Nanobody substitutions against a Novosphingobium magnesium transporter

The target is a magnesium transporter from an unclassified Novosphingobium, possibly just one domain of it. The site combines several helices with adjoining loops.

Target sequence: MTLEEANQTLRSGDGDIRPIIDWLHDEDATVLLPLLLDAETRTSVLYILSELPARRIPAPLRAAIREMMPGLDGPERLWAEEVLSDFCE

Starting nanobody: EVQLVESGGGTVQPGGSLRLSCEVSGTDFSIWKVGWDRQAPGKQRELVATILDNGIKNYADSVKGRFAISRDKDKNTVYLEMNNLKPEDTAVYYCDVKSRDPDSGRSFKSWGQGTQVTVSS

Nothing here has been tested at the bench: the structures and all effects on binding are computed. Numbering is sequential along each chain and follows no antibody scheme.

At the start, the nanobody's CDR2 lies along the target's Leu10 to Arg18 stretch and reaches Ser44 and Tyr47. CDR1 and CDR3 cover the target patch around Pro75, Leu78 and Trp79. Each round modifies the best design so far, called the reference, and is compared with it. All substitutions are in the nanobody.

Round 1. L52W, in CDR2, is predicted to destabilize the complex severely. Leu52 rests against target Tyr47, whereas the tryptophan variant cannot be placed reliably on the target. A reasonable inference is that the indole is too bulky for a space that accommodates leucine. The starting design remains the reference.

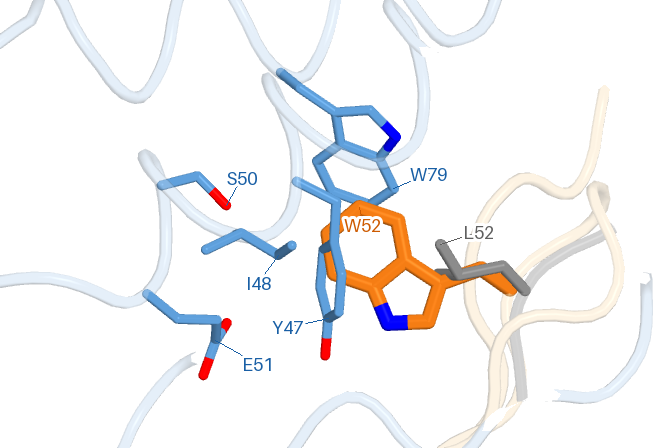
L52W overlaid on the earlier design's pose, with the old side chain gray, the new one orange and target residues, including Tyr47, Glu51 and Trp79, blue. Only one of the repeated predictions is pictured each time, with dashes for its possible hydrogen bonds; a bond that most other predictions lack is treated as absent in the text.

Round 2. I56T in CDR2 with R100K in CDR3 is strongly disfavored by the calculation. Ile56 nestles against target Leu10, Gly15 and Ile17, while Arg100 forms a salt bridge with target Glu81 near the like-charged Arg77. The variant has no dependable pose. Threonine offers less nonpolar surface and lysine keeps the charge with a different geometry, so either could be responsible. Both are dropped.

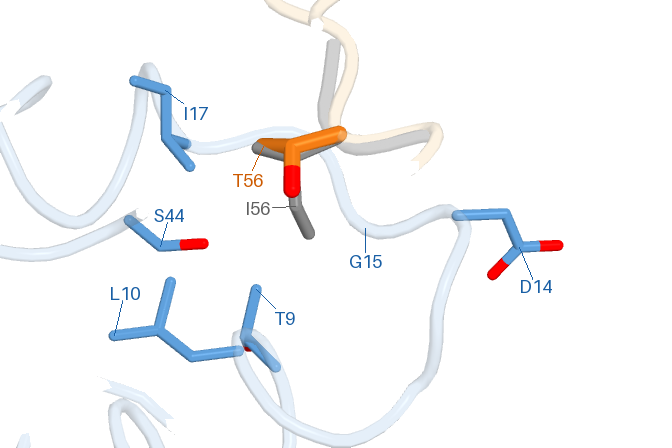
I56T overlaid on the earlier design's pose, near target Leu10, Gly15 and Ile17.

Round 3. W32F in CDR1 together with I56V is expected to hurt. Trp32 covers target Gly74, Pro75 and Leu78, well away from the patch under Ile56. Both replacements stay hydrophobic but are smaller, which may loosen the fit, although the new contacts are too uncertain to check. The reference stands.

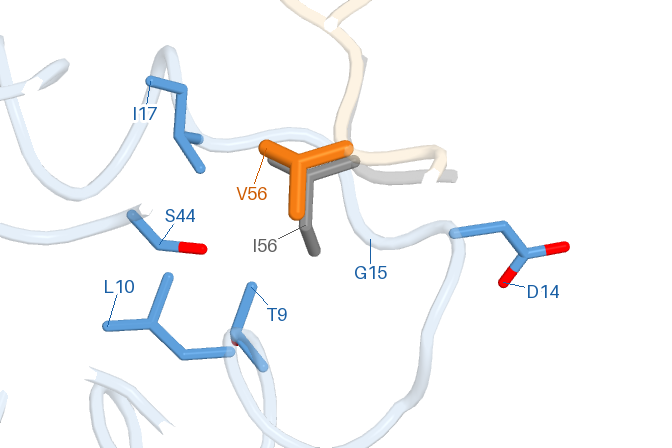
I56V beside target Leu10, Gly15 and Ile17.

Round 4. W32R on its own is predicted to be highly damaging and is discarded. A flexible cation replaces the ring lying over target Gly74 and Pro75, and no convincing binding mode emerges. Aromatic faces sit well against proline and exposed backbone, so losing that flat, neutral surface is a plausible cause.

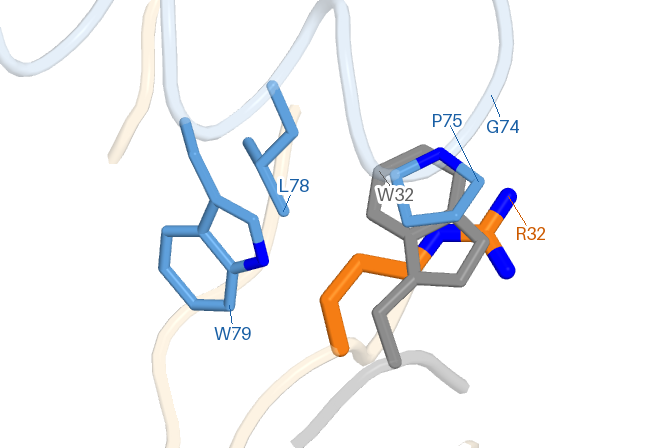
W32R with target Gly74, Pro75, Leu78 and Trp79.

Round 5. The calculation heavily disfavors W32Y and K33R in CDR1 combined with N58H in CDR2. In the reference, Lys33 lies against target Tyr47 and Trp79 and pairs with Glu51, while Asn58 touches target Ile17 and hydrogen-bonds to Arg18. Each substitution looks fairly conservative, yet together they leave the placement unresolved, and none can be blamed individually. None is kept.

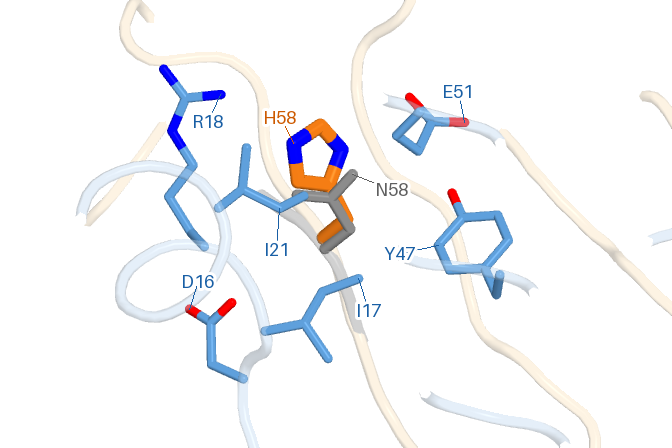
N58H among target Ile17, Arg18, Ile21 and Tyr47.

Round 6. G55R and I56L in CDR2, plus S107D in CDR3, are expected to hurt badly. Gly55 only grazes target Gly13 and Asp14, and Ser107 just reaches target Leu78. Arginine might seem a good partner for Asp14, but there is no trustworthy structure to support that pairing. A carboxylate near a leucine, altered branching at 56 or lost glycine flexibility could each contribute. The reference is unchanged.

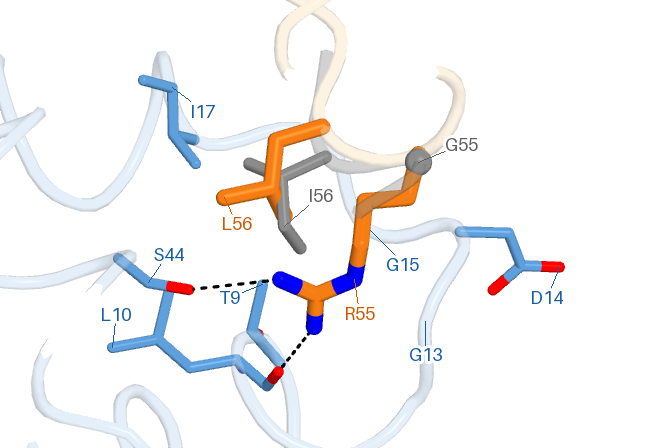
I56L and G55R near target Leu10, Gly13, Asp14 and Ile17.

Round 7. S30T and W32Y in CDR1, with K98L in CDR3, are predicted to stabilize the complex. Position 30 makes no lasting contact before or after. Tyr32 holds on to target Gly74 and Pro75 but leaves Leu78. Leu98 keeps lysine's contacts with target Leu78 and Trp79 while giving up the salt bridge to Glu82. Elsewhere, Leu52 gains contact with target Trp79, and the nanobody's Thr50 loses its hydrogen bond to target Tyr47. Leucine at 98 may suit this nonpolar patch better than lysine, but the credit belongs to the set, which becomes the reference.

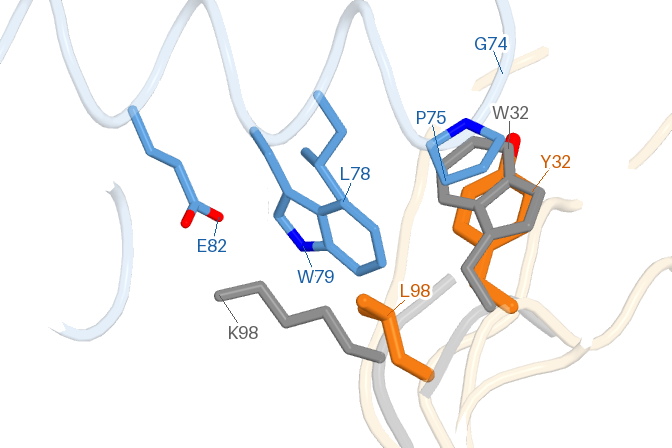
W32Y and K98L with target Gly74, Pro75, Leu78, Trp79 and Glu82.

Round 8. Y32V, I56S and L98W together are predicted to be very damaging. They remove the ring over target Pro75, put a small polar group by target Leu10 and Ile17, and add bulk by target Leu78 and Trp79. Any of these could spoil the fit, and the variant's own contacts cannot be established. The round 7 design stays.

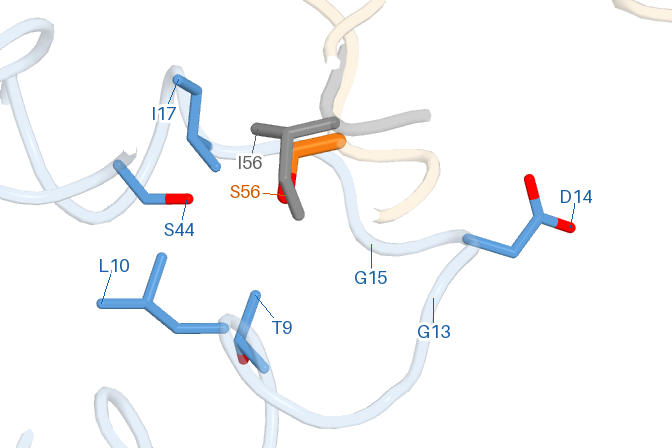
I56S next to target Leu10, Gly15 and Ile17.

Round 9. Y32W, L52Y and Y59W are sharply disfavored by the calculation and set aside. Tyr59, in CDR2, leans on target Asp16 and makes a backbone hydrogen bond to Arg18. The variant settles into no clear orientation. Since the starting design accommodates Trp32, crowding at 52, beside target Tyr47 and Trp79, or at 59 seems more likely. The former would agree with round 1.

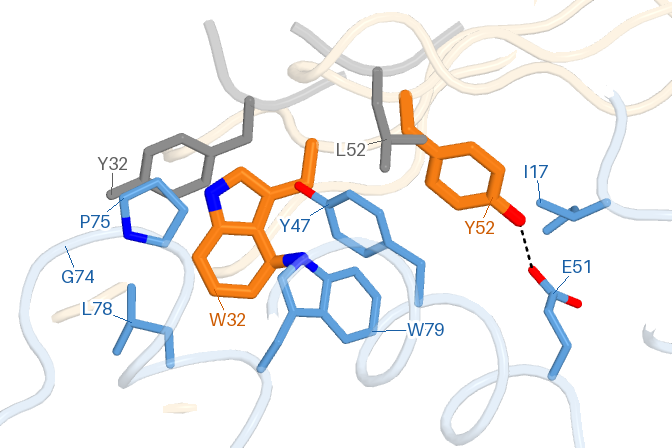
Y32W and L52Y with target Tyr47, Pro75, Leu78 and Trp79.

Round 10. I56H is predicted to be tolerated, with essentially no net change. Histidine retains contact with target Leu10, Gly15 and Ile17, reaches Asp14, and hydrogen-bonds to Ser44 and the backbone of Leu10 and Ser12. Meanwhile, the nanobody's Asn58 and Tyr59 lose their hydrogen bonds to target Arg18, and Asn58 leaves target Ile17. The local gains seem to be offset further along the loop, and Ile56 stays in the reference.

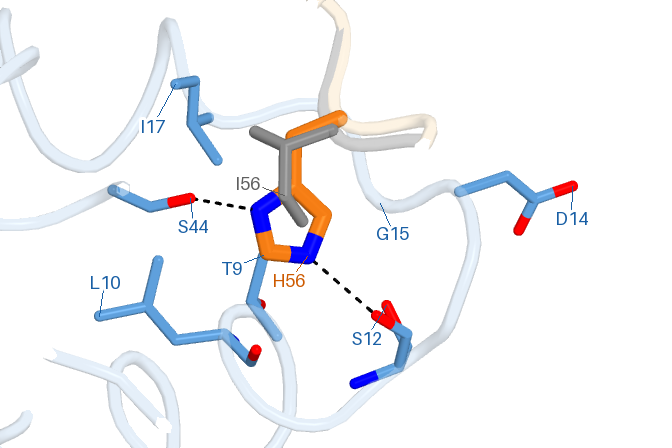
I56H among target Leu10, Ser12, Asp14, Ile17 and Ser44.

Round 11. G55K, N58D and S107M are expected to hurt a great deal. In the reference, Gly55 skims the target's Gly13 to Gly15 loop, Asn58 meets target Ile17 and Arg18, and Ser107 now sits against target Leu78. Aspartate could in principle pair with Arg18, but it would also bring negative charge near target Ile17 and Glu51. Without a reliable pose the cause remains open, and the set is dropped.

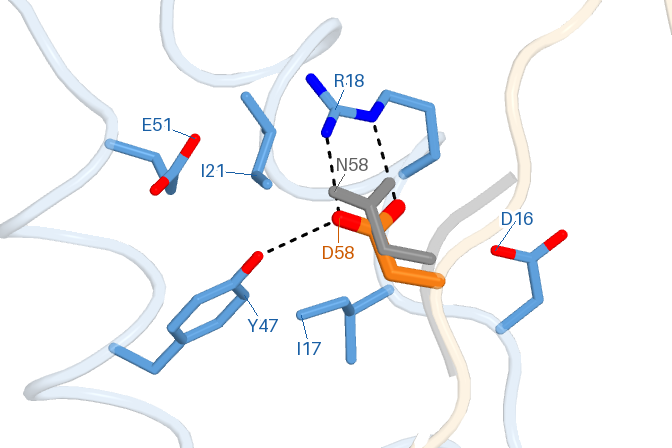
N58D near target Ile17, Arg18 and Glu51.

Round 12. G55E alone is disfavored by the calculation. Like glycine, glutamate only brushes target Gly13, Asp14 and Gly15, and the nanobody's Ser107 loses its contact with target Leu78. Repulsion from Asp14 or reduced backbone freedom might explain the result, though these faint contacts do not settle it. Gly55 is retained.

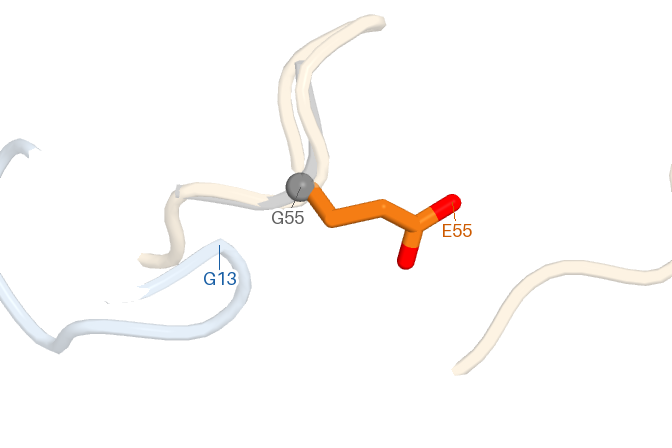
G55E beside target Gly13.

Round 13. Combining Y32F, K33R and G55R is predicted to destabilize the complex greatly. The ring over target Gly74 and Pro75 loses its hydroxyl, the cation against target Tyr47 grows, and the loop glycine gains a long side chain. No credible arrangement is found. Each new residue has appeared in an earlier disfavored combination, but never alone, so their costs cannot be separated. The reference holds.

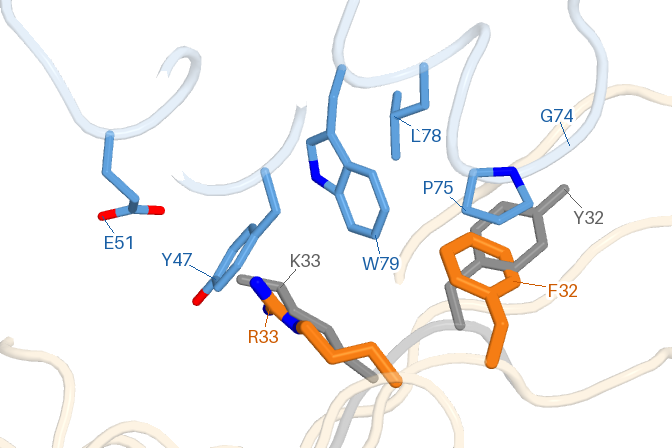
Y32F and K33R with target Tyr47, Glu51, Pro75 and Trp79.

Round 14. Y32Q with the CDR2 substitutions T50M and L52V is predicted to be severely damaging. Tyr32 covers target Gly74 and Pro75, Thr50 lies at the edge of target Tyr47, and Leu52 spans target Tyr47 and Trp79. Losing the ring or redistributing bulk around Tyr47 could be costly, but the modelled complex is too uncertain to tell which. Nothing is carried forward.

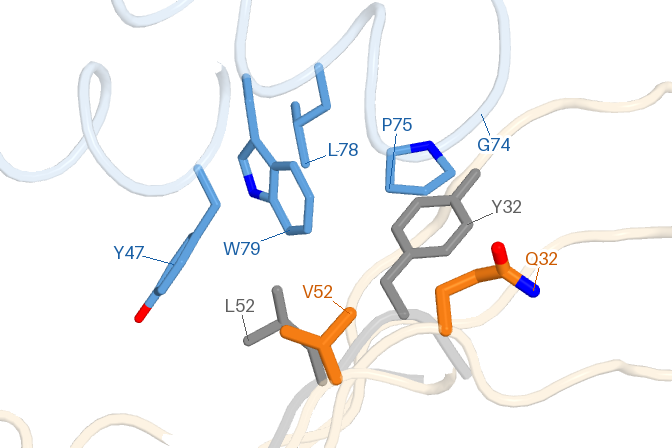
Y32Q and L52V near target Tyr47, Gly74, Pro75 and Trp79.

Round 15. N58L is predicted to be advantageous. Asparagine touches target Ile17 and hydrogen-bonds to Arg18. Leucine gives up that bond and fits among target Ile17, Arg18, Ile21, Tyr47 and Glu51. As the only substitution, it earns the credit, probably because filling this partly nonpolar hollow is worth more than the polar link. Even charged residues have carbon stems that can line such a space. Leu58 joins the reference.

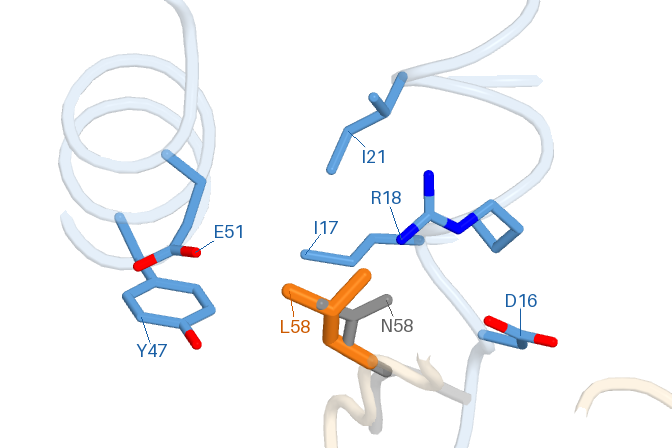
N58L among target Ile17, Arg18, Ile21, Tyr47 and Glu51.

Round 16. Y32F, L58I and L98Y are strongly disfavored by the calculation, so the round 15 design stays. Isoleucine branches closer to the backbone than leucine and may fit less well between target Ile17 and Tyr47. Tyrosine adds bulk by target Leu78 and Trp79, and position 32 again loses its hydroxyl. With no well-defined pose, these remain only candidate causes.

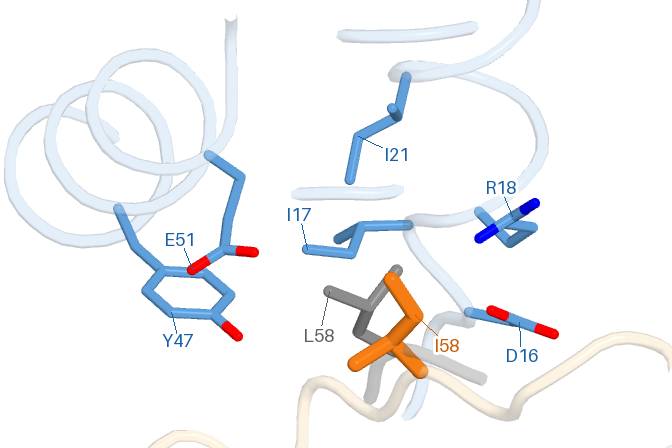
L58I beside target Ile17, Arg18, Ile21 and Tyr47.

Round 17. L58Y by itself is expected to hurt severely. Tyrosine touches the same target residues as leucine and adds a hydrogen bond to Arg18, but the nanobody's framework Asp61 loses the salt bridge it makes with that arginine in the reference. The larger ring may crowd the hollow or redirect Arg18, although the contacts alone hardly account for so large a drop. Leu58 is kept.

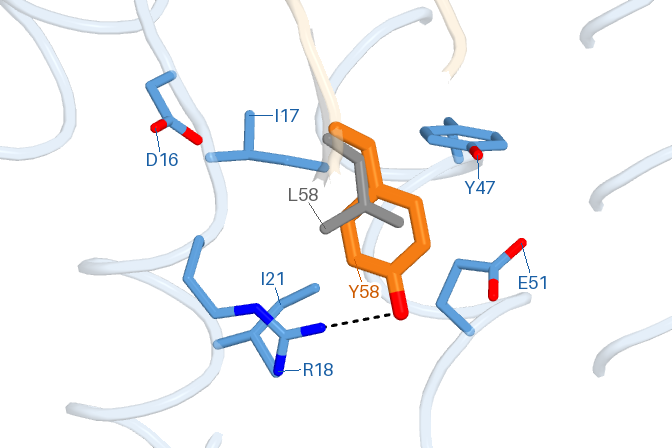
L58Y with target Ile17, Arg18, Ile21, Tyr47 and Glu51.

Round 18. L52Y, I56V and L98K are predicted to destabilize the complex by a wide margin. They enlarge the residue against target Tyr47 and Trp79, trim the one against target Leu10 and Ile17, and return a charge beside target Leu78. The new contacts cannot be read with confidence. The result is consistent with limited room at 52 without isolating that effect, and the reference is unchanged.

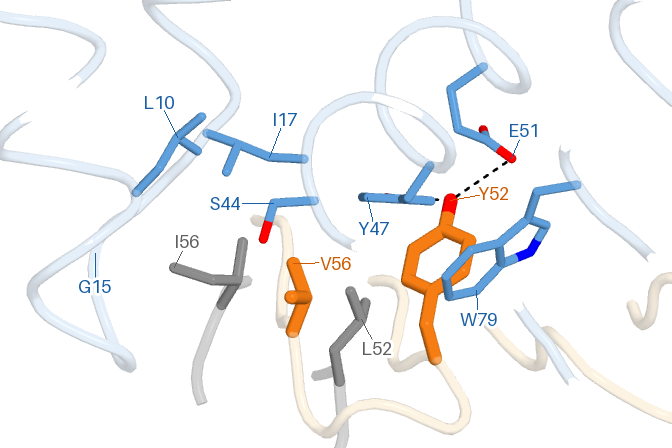
I56V and L52Y near target Leu10, Ile17, Tyr47 and Trp79.

Round 19. R100E and R106V, both in CDR3, are expected to help. By now Arg100 lacks its initial salt bridge and only grazes target Gly74, as does the glutamate replacing it. Position 106 has no persistent contact in either form, so direct contacts do not explain the gain. A less positive loop or a shift in its preferred shape might. Both substitutions enter the reference.

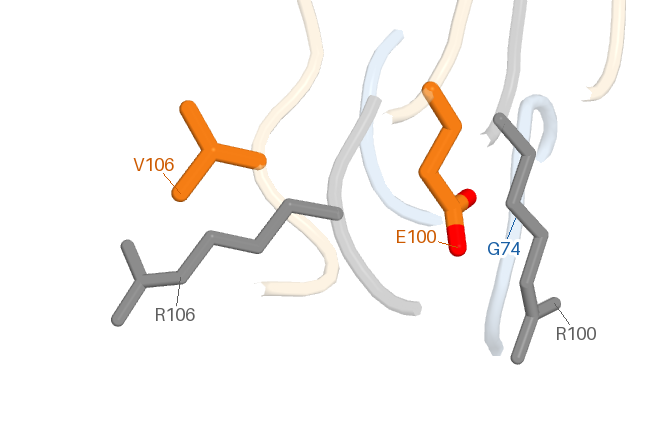
R100E and R106V with target Gly74.

The round 19 design is the best overall, carrying S30T, W32Y, N58L, K98L, R100E and R106V. The calculation favors it far above the start, with moderate confidence in the predicted interface.

Final nanobody: EVQLVESGGGTVQPGGSLRLSCEVSGTDFTIYKVGWDRQAPGKQRELVATILDNGIKLYADSVKGRFAISRDKDKNTVYLEMNNLKPEDTAVYYCDVLSEDPDSGVSFKSWGQGTQVTVSS

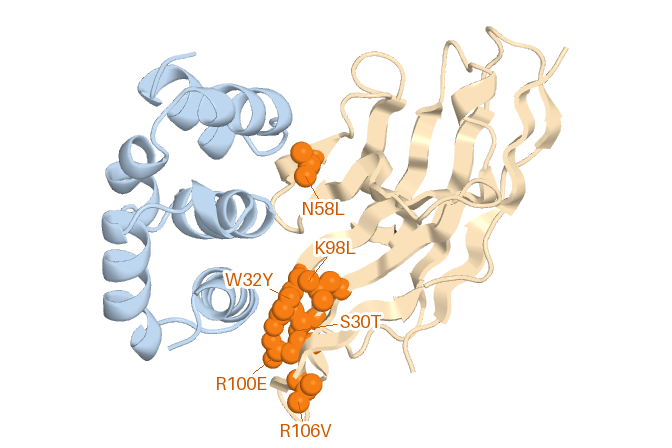
The whole final complex, with the target pale blue, the nanobody pale orange and side chains that differ from the start as orange spheres.

For this target, the predictions favor an interface built around CDR2, with medium-sized hydrophobic side chains at its center. The clearest case is Leu58, among target Ile17, Ile21 and Tyr47, followed by Leu52 against target Tyr47 and Trp79. Position 56 takes isoleucine or histidine beside target Leu10 and Ile17. Polar links surround this core: Asn54 hydrogen-bonds to target Ser44, Lys57 pairs backbone to backbone with target Gly15 and Ile17, and Tyr59 and Asp61 both engage target Arg18.

On the other side, the favored design lays an aromatic Tyr32 over target Gly74, Pro75 and Leu78, with Leu98 and Ser107 also meeting Leu78, while Lys33 and Thr50 rest on target Tyr47. The preferences for Tyr32, Leu98 and a less positive CDR3 come only from combined substitutions, so they are less certain.

The predictions argue most directly against tryptophan at 52, tyrosine at 58, arginine at 32 and glutamate in place of Gly55. Around target Ile17 and Tyr47, they favor a well-fitting, leucine-sized side chain over extra bulk or an extra hydrogen bond.